# Substitutions in a minibinder against an Endonuclease/Exonuclease/phosphatase family protein

The target was an Endonuclease/Exonuclease/phosphatase family protein from Alphaproteobacteria.

Target sequence: MRIATYNVEWFNNLFDDDGVLLDDDGWSGRWDVKRSEQIEALGIVFTALDADGIMIIEAPDENGRRATVPALEAFAKQMDLRARKAIAGFQNHTQQEIALLYDPDVMTPRHDPQGDQTGKKGSDDAPRFDGVFRWDLDIDSAPELIKFSKPPLELAIDTPGGNSFRMIGVHAKSKAPHGAKNPAEVTRIAIANRRKQLAQCIWLRQRVEGHLQQRDPLIVLGDFNDGPGLDEYEKLFGRSGVEIVLGTDDDDEALRMFDPNAREALQGRLCAQPSTARFFVTHENRYLSALLDYVMVSPDLRQRDPRWRIWHPFDDPGCYRIPELRDALLTASDHFPVSVDLDL

Starting binder: MKKIKVDIDSIKKIPIKDAFNVSAYKVKVKGLDLEFVIIKQEKFKKYKGFAIITDGEKEQVEYFESDLDIDSEEIIKENVSAFVEVFFLFNS

Co-folded model of the target and the binder:
């Protein structure tokens, strides 16, 4: 089985309100990319990826005029993908959803949110992701109230072969200083966003730990907007959000998630630094390569011969040597797919 | 096993669309086509990459990395030439 995560920048701009692809010469949301060019590029990338399930990060929005699932299924039909069905979770009011695009012949997912609903008071005990998390992030006696603007997608998955496992699709808070008017606001907003992201990762870790204690087979995947050594603000909080979710400091190996790309990045001694995103940082006036996208597996799934691949246009020889695929990866999104092949 | 010397001027840069800190080079030696992708990691003053080595229909990928900071095409070509010479020494 091949499972992947893919953040598709501005995917929603490729659809009209009826979920029809806008295959035209209009501008996409991507810099200097026309909608027809991004659509063609996505067709090439999804076809080459050929995954049984793809966790789409920044999936088309869900609101009173638009529907995420029909838009994704129309896209999959037009591209003739095996992964032709979609499932989403709790609605969010951003222009970005989290959804699984999957092959219904290979898996049967259902939305299965865990934890209790909350009121405004929140809970500190792994509440449902559409609720409010109450957490004291080593400040004064006042706890913070934390929300996901994009609630993680919690799925229970059954396979025809009699395997069962869980997936959690994640789109963590961006550290980008949106709305900053000057350098002092850039710093203040970045620290505030980092604090919120860290609390979201603590909430995720509580959920992950609950599954691992029950020995549930678990995959946690998506865009964490974070990684070991990514920025200077990591030092203010002692570790990355990715390290928190993985449980790298846990004495019990059965409570540790595994991602070999995260492990390689944490070691910091290897020249080969993996990356999943390449984007322009306006306030630094340069491109940045970053490891933001992960596929974390539970200890029992680690025994299923898992094989990771970052579908990177330059770091992956298989992508690089095919000019059409390489160019499509650069055109389709500022992120690249990450896949794991495993025995499920 | 035959010792060879690679002419640095035979190593040609390949243009790459939308590249940043990435460069590619090709060379043909003794009927082999070798294509090198060099990825500079400025934050760590390191580089990584791979060579795709084609012998007709057969393809081989060799990975490499270094703690050396590379800052010129000439230094890159010197390293590519050395890689090819060592490759032929041990794989022919």
């Amino acid at each position: 089985m091949r499972i992947a995560t893919y953040n598709v920048e501005w995917f929603n701009n490729l659809f009209d309100d009826d979920g029809v692809l806008l295959d035209d010469d209009g501008w996409s949301g991507r810099w200097d990319v026309k909608r027809s060019e991004q659509i063609e590029a996505l067709g090439i990338v999804f076809t080459a990826l050929d995954a049984d399930g793809i966790m789409i990060i920044e999936a088309p929005d869900e609101n009173g005029r638009r529907a995420t699932v029909p838009a994704l299924e129309a896209f999959a039909k037009q591209m003739d993908l095996r992964a032709r069905k979609a499932i989403a979770g709790f609605q969010n009011h951003t222009q970005q959803e989290i959804a699984l695009l999957y092959d219904p012949d290979v898996m049967t997912p259902r939305h299965d949110p865990q934890g209790d609903q909350t009121g405004k008071k929140g809970s500190d005990d792994a509440p449902r992701f559409d609720g409010v998390f109450r957490w004291d992030l080593d400040i004064d006696s006042a706890p913070e109230l934390i929300k996901f603007s994009k609630p993680p997608l919690e799925l229970a998955i059954d396979t025809p072969g009699g395997n069962s496992f869980r997936m959690i699709g994640v789109h963590a808070k961006s550290k980008a200083p949106h709305g900053a008017k000057n350098p002092a606001e850039v710093t203040r907003i970045a620290i505030a966003n980092r604090r919120k992201q860290l609390a979201q990762c603590i909430w995720l870790r509580q959920r992950v730990e609950g599954h691992l204690q029950q020995r549930d087979p678990l995959i946690v995947l998506g865009d964490f907007n974070d990684g070991p050594g990514l920025d200077e603000y990591e030092k203010l909080f002692g570790r990355s959000g990715v390290e928190i979710v993985l449980g790298t400091d846990d004495d019990d190996e059965a409570l540790r998630m595994f991602d070999p790309n995260a492990r390689e990045a944490l070691q910091g001694r290897l020249c080969a630094q993996p990356s999943t995103a390449r984007f322009f940082v306006t306030h630094e006036n340069r491109y940045l390569s970053a490891l933001l996208d992960y596929v974390m597996v539970s200890p029992d799934l680690r025994q299923r011969d898992p094989r990771w691949r970052i579908w990177h246009p330059f770091d992956d020889p298989g992508c690089y040597r095919i000019p059409e695929l390489r160019d499509a990866l650069l055109t389709a999104s500022d992120h690249f797919p990450v896949s794991v092949d495993l025995d499920l | 096993m035959k010792k060879i010397k690679v002419d640095i001027d035979s190593i040609k840069k390949i243009p790459i669309k939308d590249a940043f800190n990435v460069s590619a080079y090709k060379v043909k030696v003794k009927g082999l086509d070798l294509e090198f992708v060099i990825i500079k990691q400025e934050k760590f003053k390191k580089y990584k990459g791979f060579a795709i080595i084609t012998d007709g229909e057969k393809e081989q990928v060799e990975y490499f990395e270094s703690d050396l900071d590379i800052d010129s095409e000439e230094i890159i070509k010197e390293n590519v030439s050395a890689f090819v010479e060592v490759f032929f020494l041990f794989n022919s």

All structures and effects on binding were computed, and none was tested experimentally.

## Design 1: A19R, F44I, I52R

Once A19R, F44I and I52R were made, the binder was predicted to grip far more loosely than the starting design. Its loop residue F44 had rested on target Q273, while A19 and I52 only grazed the surface. Long, charged arginines may have crowded those margins, but the variant could not be placed reliably.

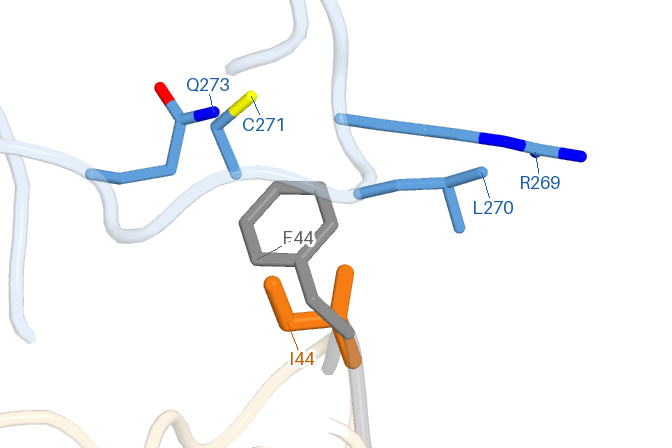
F44I beside target L270, C271 and Q273, with the old side chain gray, the new one orange and target residues blue. Dashes in these pictures mark polar contacts in a single prediction; the discussion ignores those that don't recur across predictions.

## Design 2: D18N, K43R

At first pass, D18N with K43R looked neutral for predicted binding. Both binder loop positions kept their hydrogen bonds, 18 to target R278 and 43 to the backbone of target G229. Position 18 bonded through its own backbone, which may explain why its charge seemed dispensable.

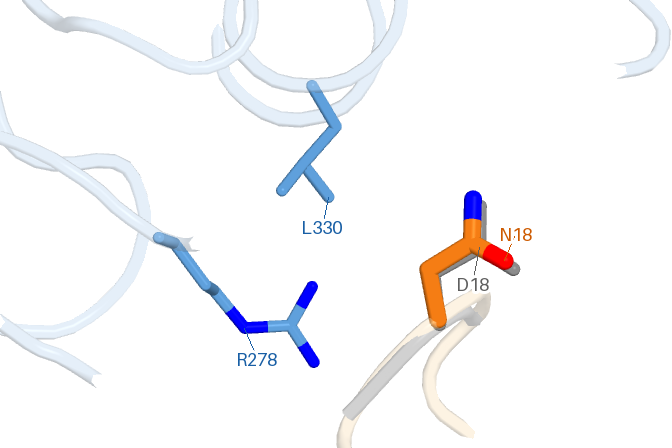
D18N near target R278 and L330.

## Design 3: K46W, K48F, I52V

In the model, K46W, K48F and I52V, all in strand 3, left the binder far worse at binding. No dependable pose emerged. Binder K48 had formed a salt bridge with target D315, which phenylalanine cannot do, making that a plausible part of the cost.

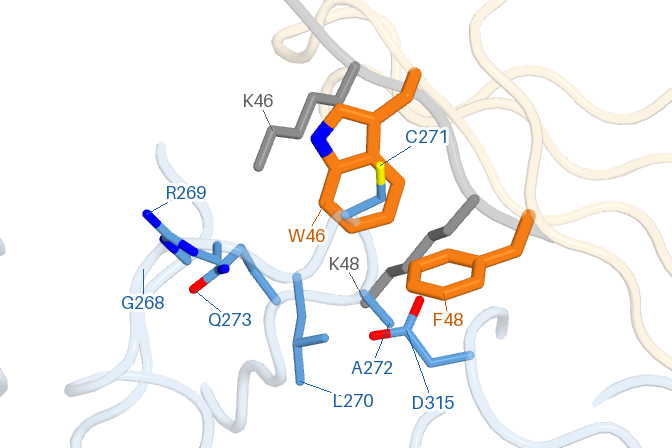
K48F and K46W, overlaid on the earlier pose, near target C271, A272 and D315.

## Design 4: V37Y, I39Y, Q41V

Given V37Y, I39Y and Q41V, the model expected greatly diminished binding. In the binder's second strand, V37 had lain against target Y320 and I39 against target D315. Two tyrosines may have been too bulky there, although the pose was too uncertain to tell.

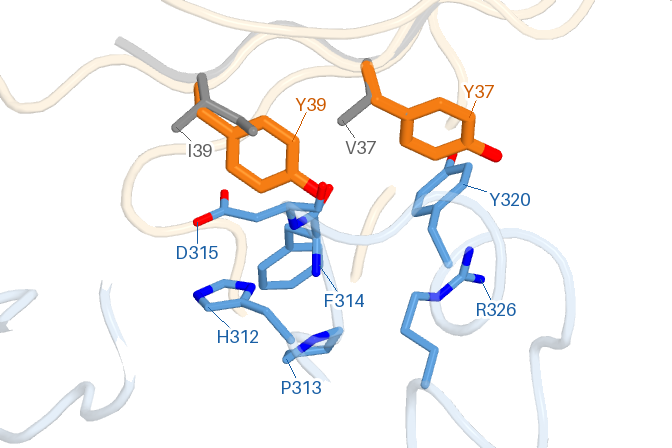
V37Y and I39Y, overlaid on the earlier pose, near target F314, D315 and Y320.

## Design 5: A24M, F44W, E65K

The A24M, F44W and E65K variant was predicted to bind far worse and had no convincing placement. It enlarged two side chains and reversed the charge of binder E65, which had hydrogen-bonded to the backbone of target C271. These effects could not be separated.

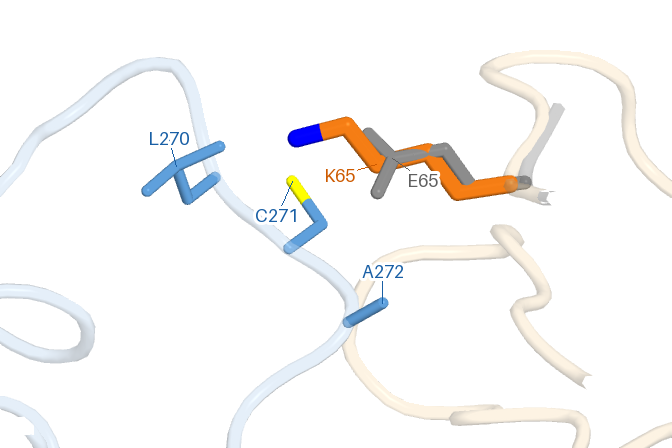
E65K near target L270, C271 and A272.

## Design 6: V22A, Q41G, F44I

Following V22A, Q41G and F44I, the modelled complex was far less stable, its geometry unresolved. Trimming binder V22 and F44 may have weakened their packing against target F314 and Q273, respectively. Every replacement of F44 had fared badly, though always alongside other substitutions.

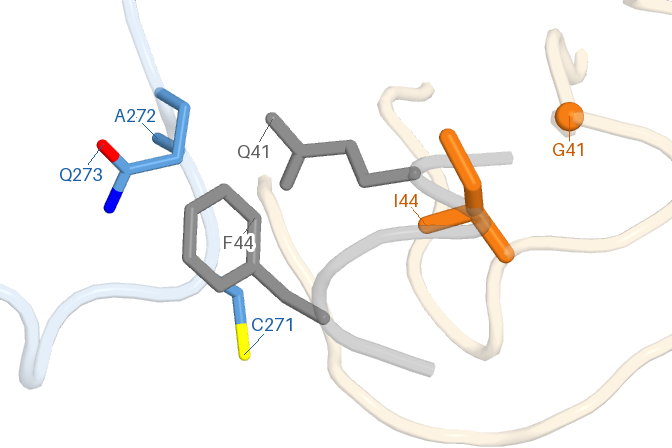
Q41G and F44I, overlaid on the earlier pose, near target C271, A272 and Q273.

## Design 7: V22T, K43P, F50K

With V22T, K43P and F50K in place, the predicted grip was far looser, and the starting design remained the incumbent. Binder F50 had covered target P317 and Y320, a largely nonpolar patch ill suited to lysine. Proline could also have distorted the loop; without a trustworthy pose, both explanations stayed tentative.

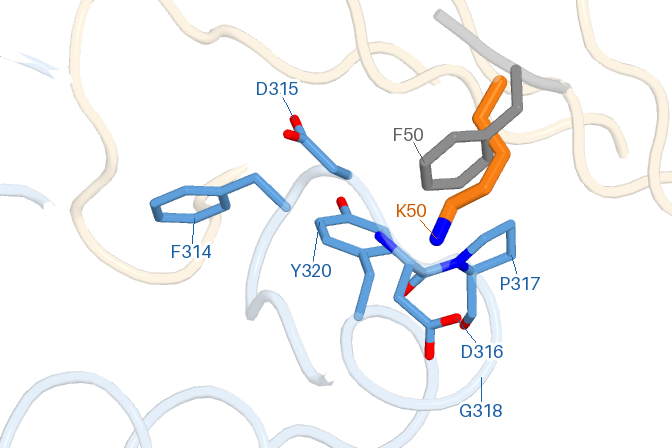
F50K, overlaid on the earlier pose, near target D315, P317 and Y320.

## Design 8: D18N, A19S, I39Q

A first look at D18N, A19S and I39Q suggested better predicted binding, and this became the incumbent. Binder I39 had pressed a hydrocarbon against charged target D315. Q39 instead hydrogen-bonded to D315 and the backbone of target F314, also packing against that residue. This polar match seemed the likeliest cause, since binder N18 kept its backbone bond and S19 hardly reached the target.

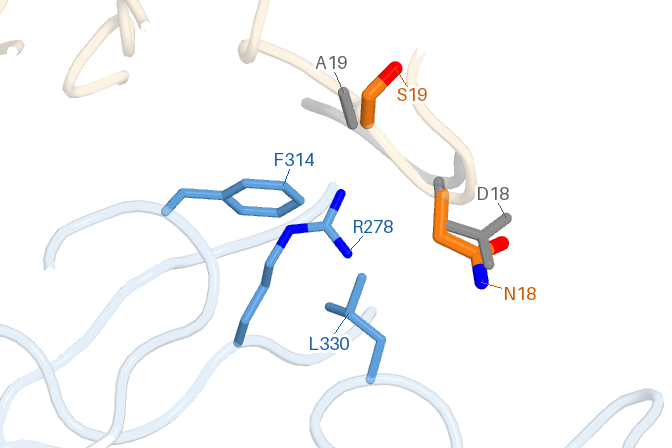
D18N and A19S near target R278, F314 and L330.

## Design 9: I14V, V37I

In the model, I14V and V37I left binding no better or worse, and neither was kept. Binder position 14 had no lasting target contact, while I37 met target Y320 as valine had. One extra carbon apparently fitted without adding much.

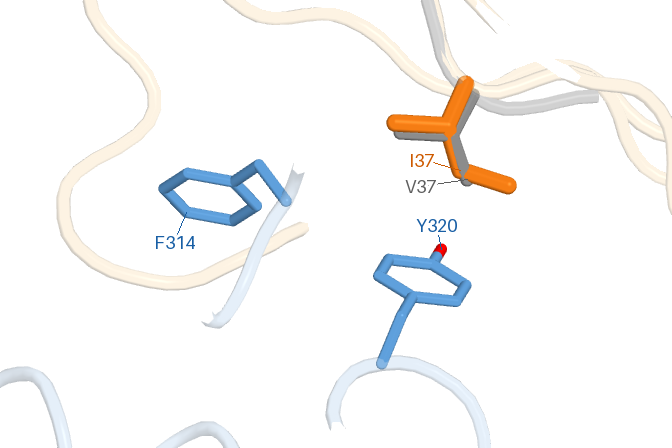
V37I near target F314 and Y320.

## Design 10: E35F, Y47F, S66Y

Given E35F, Y47F and S66Y, the expected binding was diminished. Binder E35 in strand 2 had both hydrogen-bonded to and packed against target Y320, and phenylalanine did neither. That loss probably mattered most, as positions 47 and 66 had no steady target partners before or after.

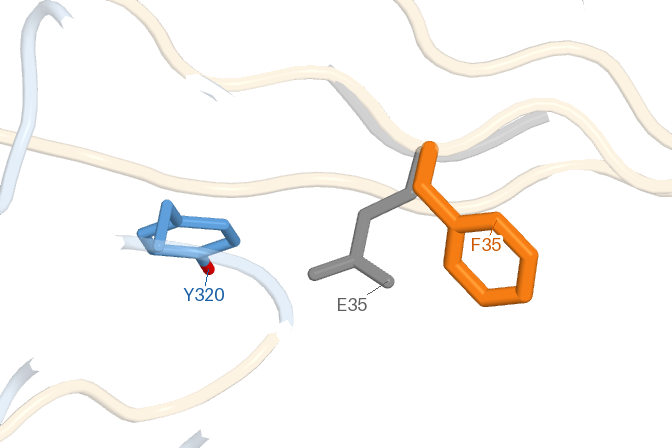
E35F beside target Y320.

## Design 11: Q41L, E59D, E65M

The Q41L, E59D and E65M variant was predicted to bind about equally and was set aside. Binder position 41 lost its hydrogen bond to the backbone of target Q273, while M65 added packing against target L270, perhaps in compensation. The shorter D59 preserved the salt bridge to target R321.

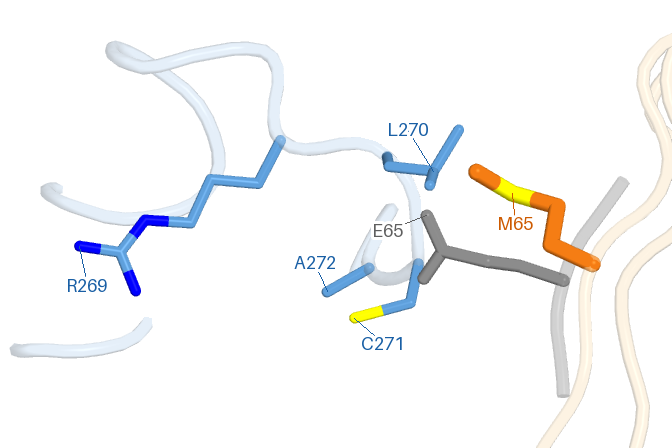
E65M near target L270, C271 and A272.

## Design 12: I16L, F20I, E65S

Following I16L, F20I and E65S, the computed complex was more stable, and all three were carried forward. Binder L16 reached target Y320, and I20 touched target F280 and N285 as well as Y287. Binder E42 also gained a salt bridge with target R286. Better seating of the loops may have outweighed the packing against target C271 lost at position 65.

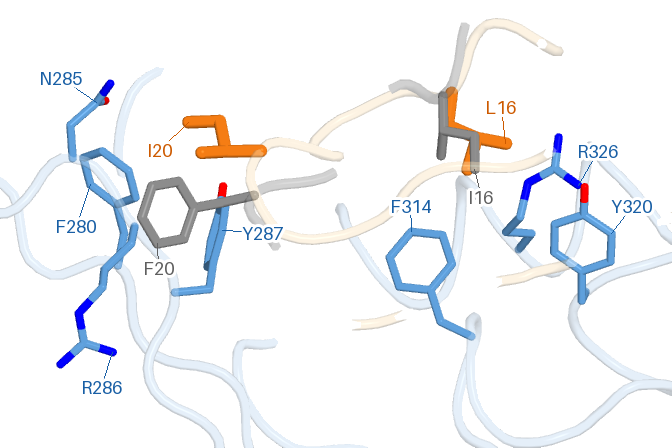
F20I and I16L near target F280, N285, Y287, F314 and Y320.

## Design 13: N21G, E78K

Once N21G and E78K were made, the binder was predicted to grip more tightly, replacing the incumbent. Binder position 21 gave up a hydrogen bond to the backbone of target Y287, while binder F44 gained packing against target C271 and A272. Helix position 78 had no steady target contact. Glycine may have relaxed its loop, but the contacts did not clearly explain the gain.

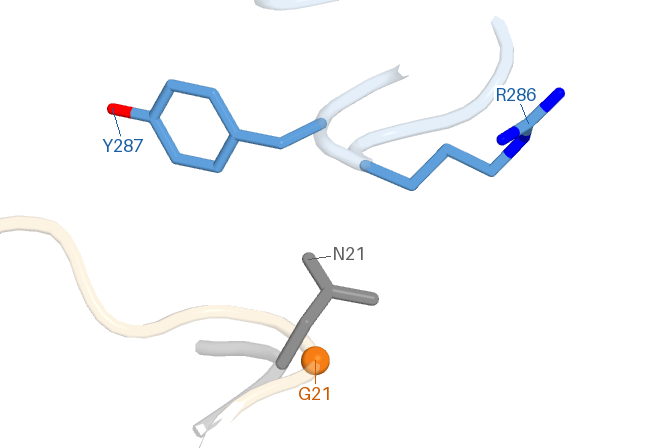
N21G near target R286 and Y287.

## Design 14: I20F, F50H

On a quick reading, I20F with F50H hurt predicted binding badly. Binder H50 still touched target P317 but no longer D315 or Y320. Binder Q39 also lost its hold on target F314, and E42 its salt bridge. Since earlier incumbents had accommodated F20, the smaller, more polar ring at 50 was the stronger suspect.

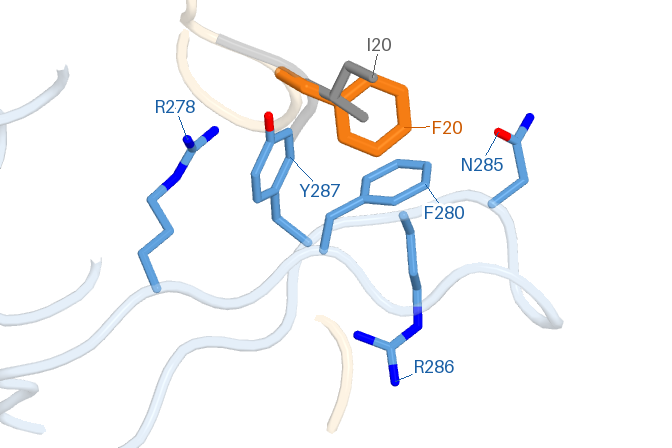
I20F near target R278, R286 and Y287.

## Design 15: I11L, F36I, L68S

In the model, I11L, F36I and L68S left the binder better at binding, and they were retained. None of these positions steadily contacted the target, and binder Q39 even lost its packing against target F314. The contacts offered no explanation; an adjustment within the binder's fold was one possibility.

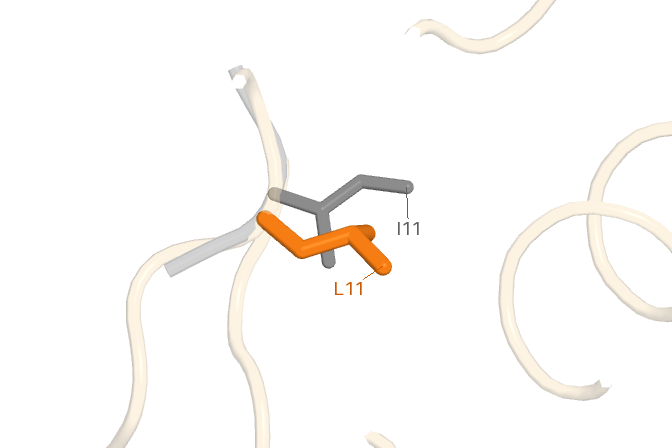
I11L, with no target residue close enough to draw.

## Design 16: L34F, K43R

Given L34F and K43R, the model expected essentially unaltered binding, so the incumbent stood. Binder K43 had leaned on target Q273, whereas R43 hydrogen-bonded to the backbone of target G229 and lay against L230 and L288. Losing the neighboring E42 salt bridge may have offset this. Binder position 34 had no steady target contact.

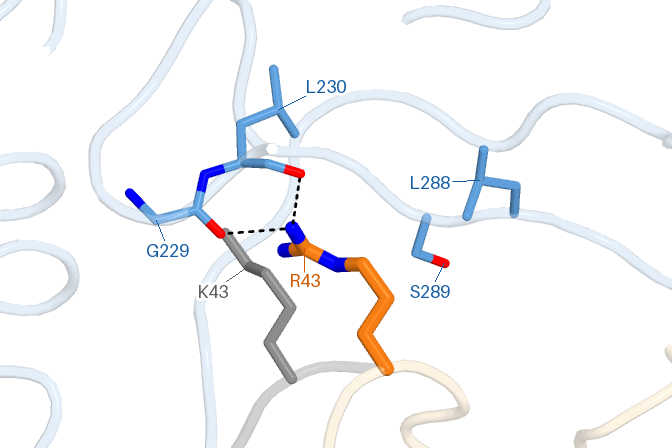
K43R, with the old binder overlaid on the new pose, near target G229, L230 and L288.

## Design 17: V22A, E42M, V61T

The V22A, E42M and V61T variant was predicted to bind worse. Binder A22 and T61 still touched target F314 and P317, respectively, but neutral M42 could only pack against target R286. The missing salt bridge plausibly contributed, as did binder K17 letting go of target D327 and T331.

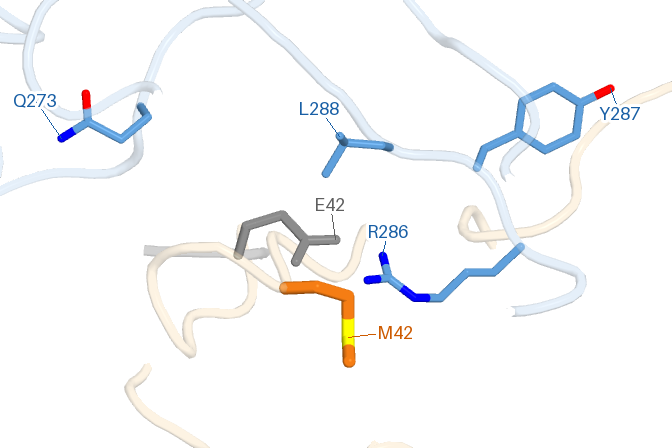
E42M near target R286 and L288.

## The final design

Design 15 was the best overall, with predicted binding far better than the start and a confidently modelled interface. It carried I11L, I16L, D18N, A19S, F20I, N21G, F36I, I39Q, E65S, L68S and E78K.

Final binder: MKKIKVDIDSLKKIPLKNSIGVSAYKVKVKGLDLEIVIQKQEKFKKYKGFAIITDGEKEQVEYFSSDSDIDSEEIIKKNVSAFVEVFFLFNS

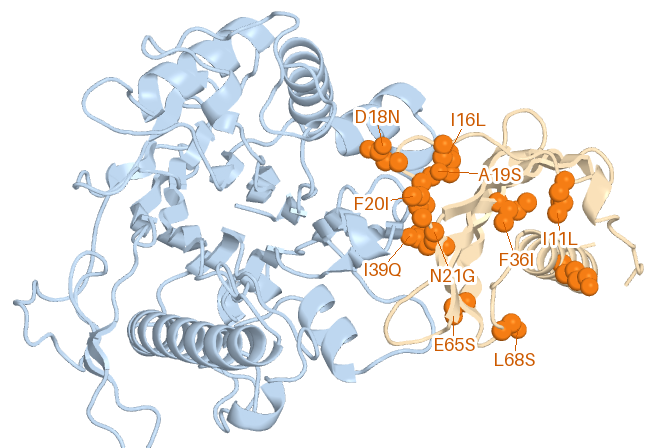
The final complex, target pale blue and binder pale orange, with side chains that differ from the start as orange spheres.

## What the predictions favored

The predictions favored nonpolar cover over target F314, P317 and Y320, supplied by binder F50, Y63 and aliphatic residues at 16, 22, 37, 52 and 61. Polar groups there were best matched in kind: binder Q39 and K48 for target D315, and binder E35 for target Y320. Acidic binder residues at 42 and 59 paired with target R286 and R321.

In the binder's loops, the favored arrangement put I20 against target F280, N285 and Y287, the backbone of 18 and 20 against target R278, and F44 against target Q273. Positions 43 and 65 tolerated some variation.

The predictions argued against polar replacements for binder F50, tyrosines at 37 and 39, replacing F44, and removing the charges at 35, 42 or 48. Each of these cautions came from combined substitutions, so the blame on any single position remained an inference.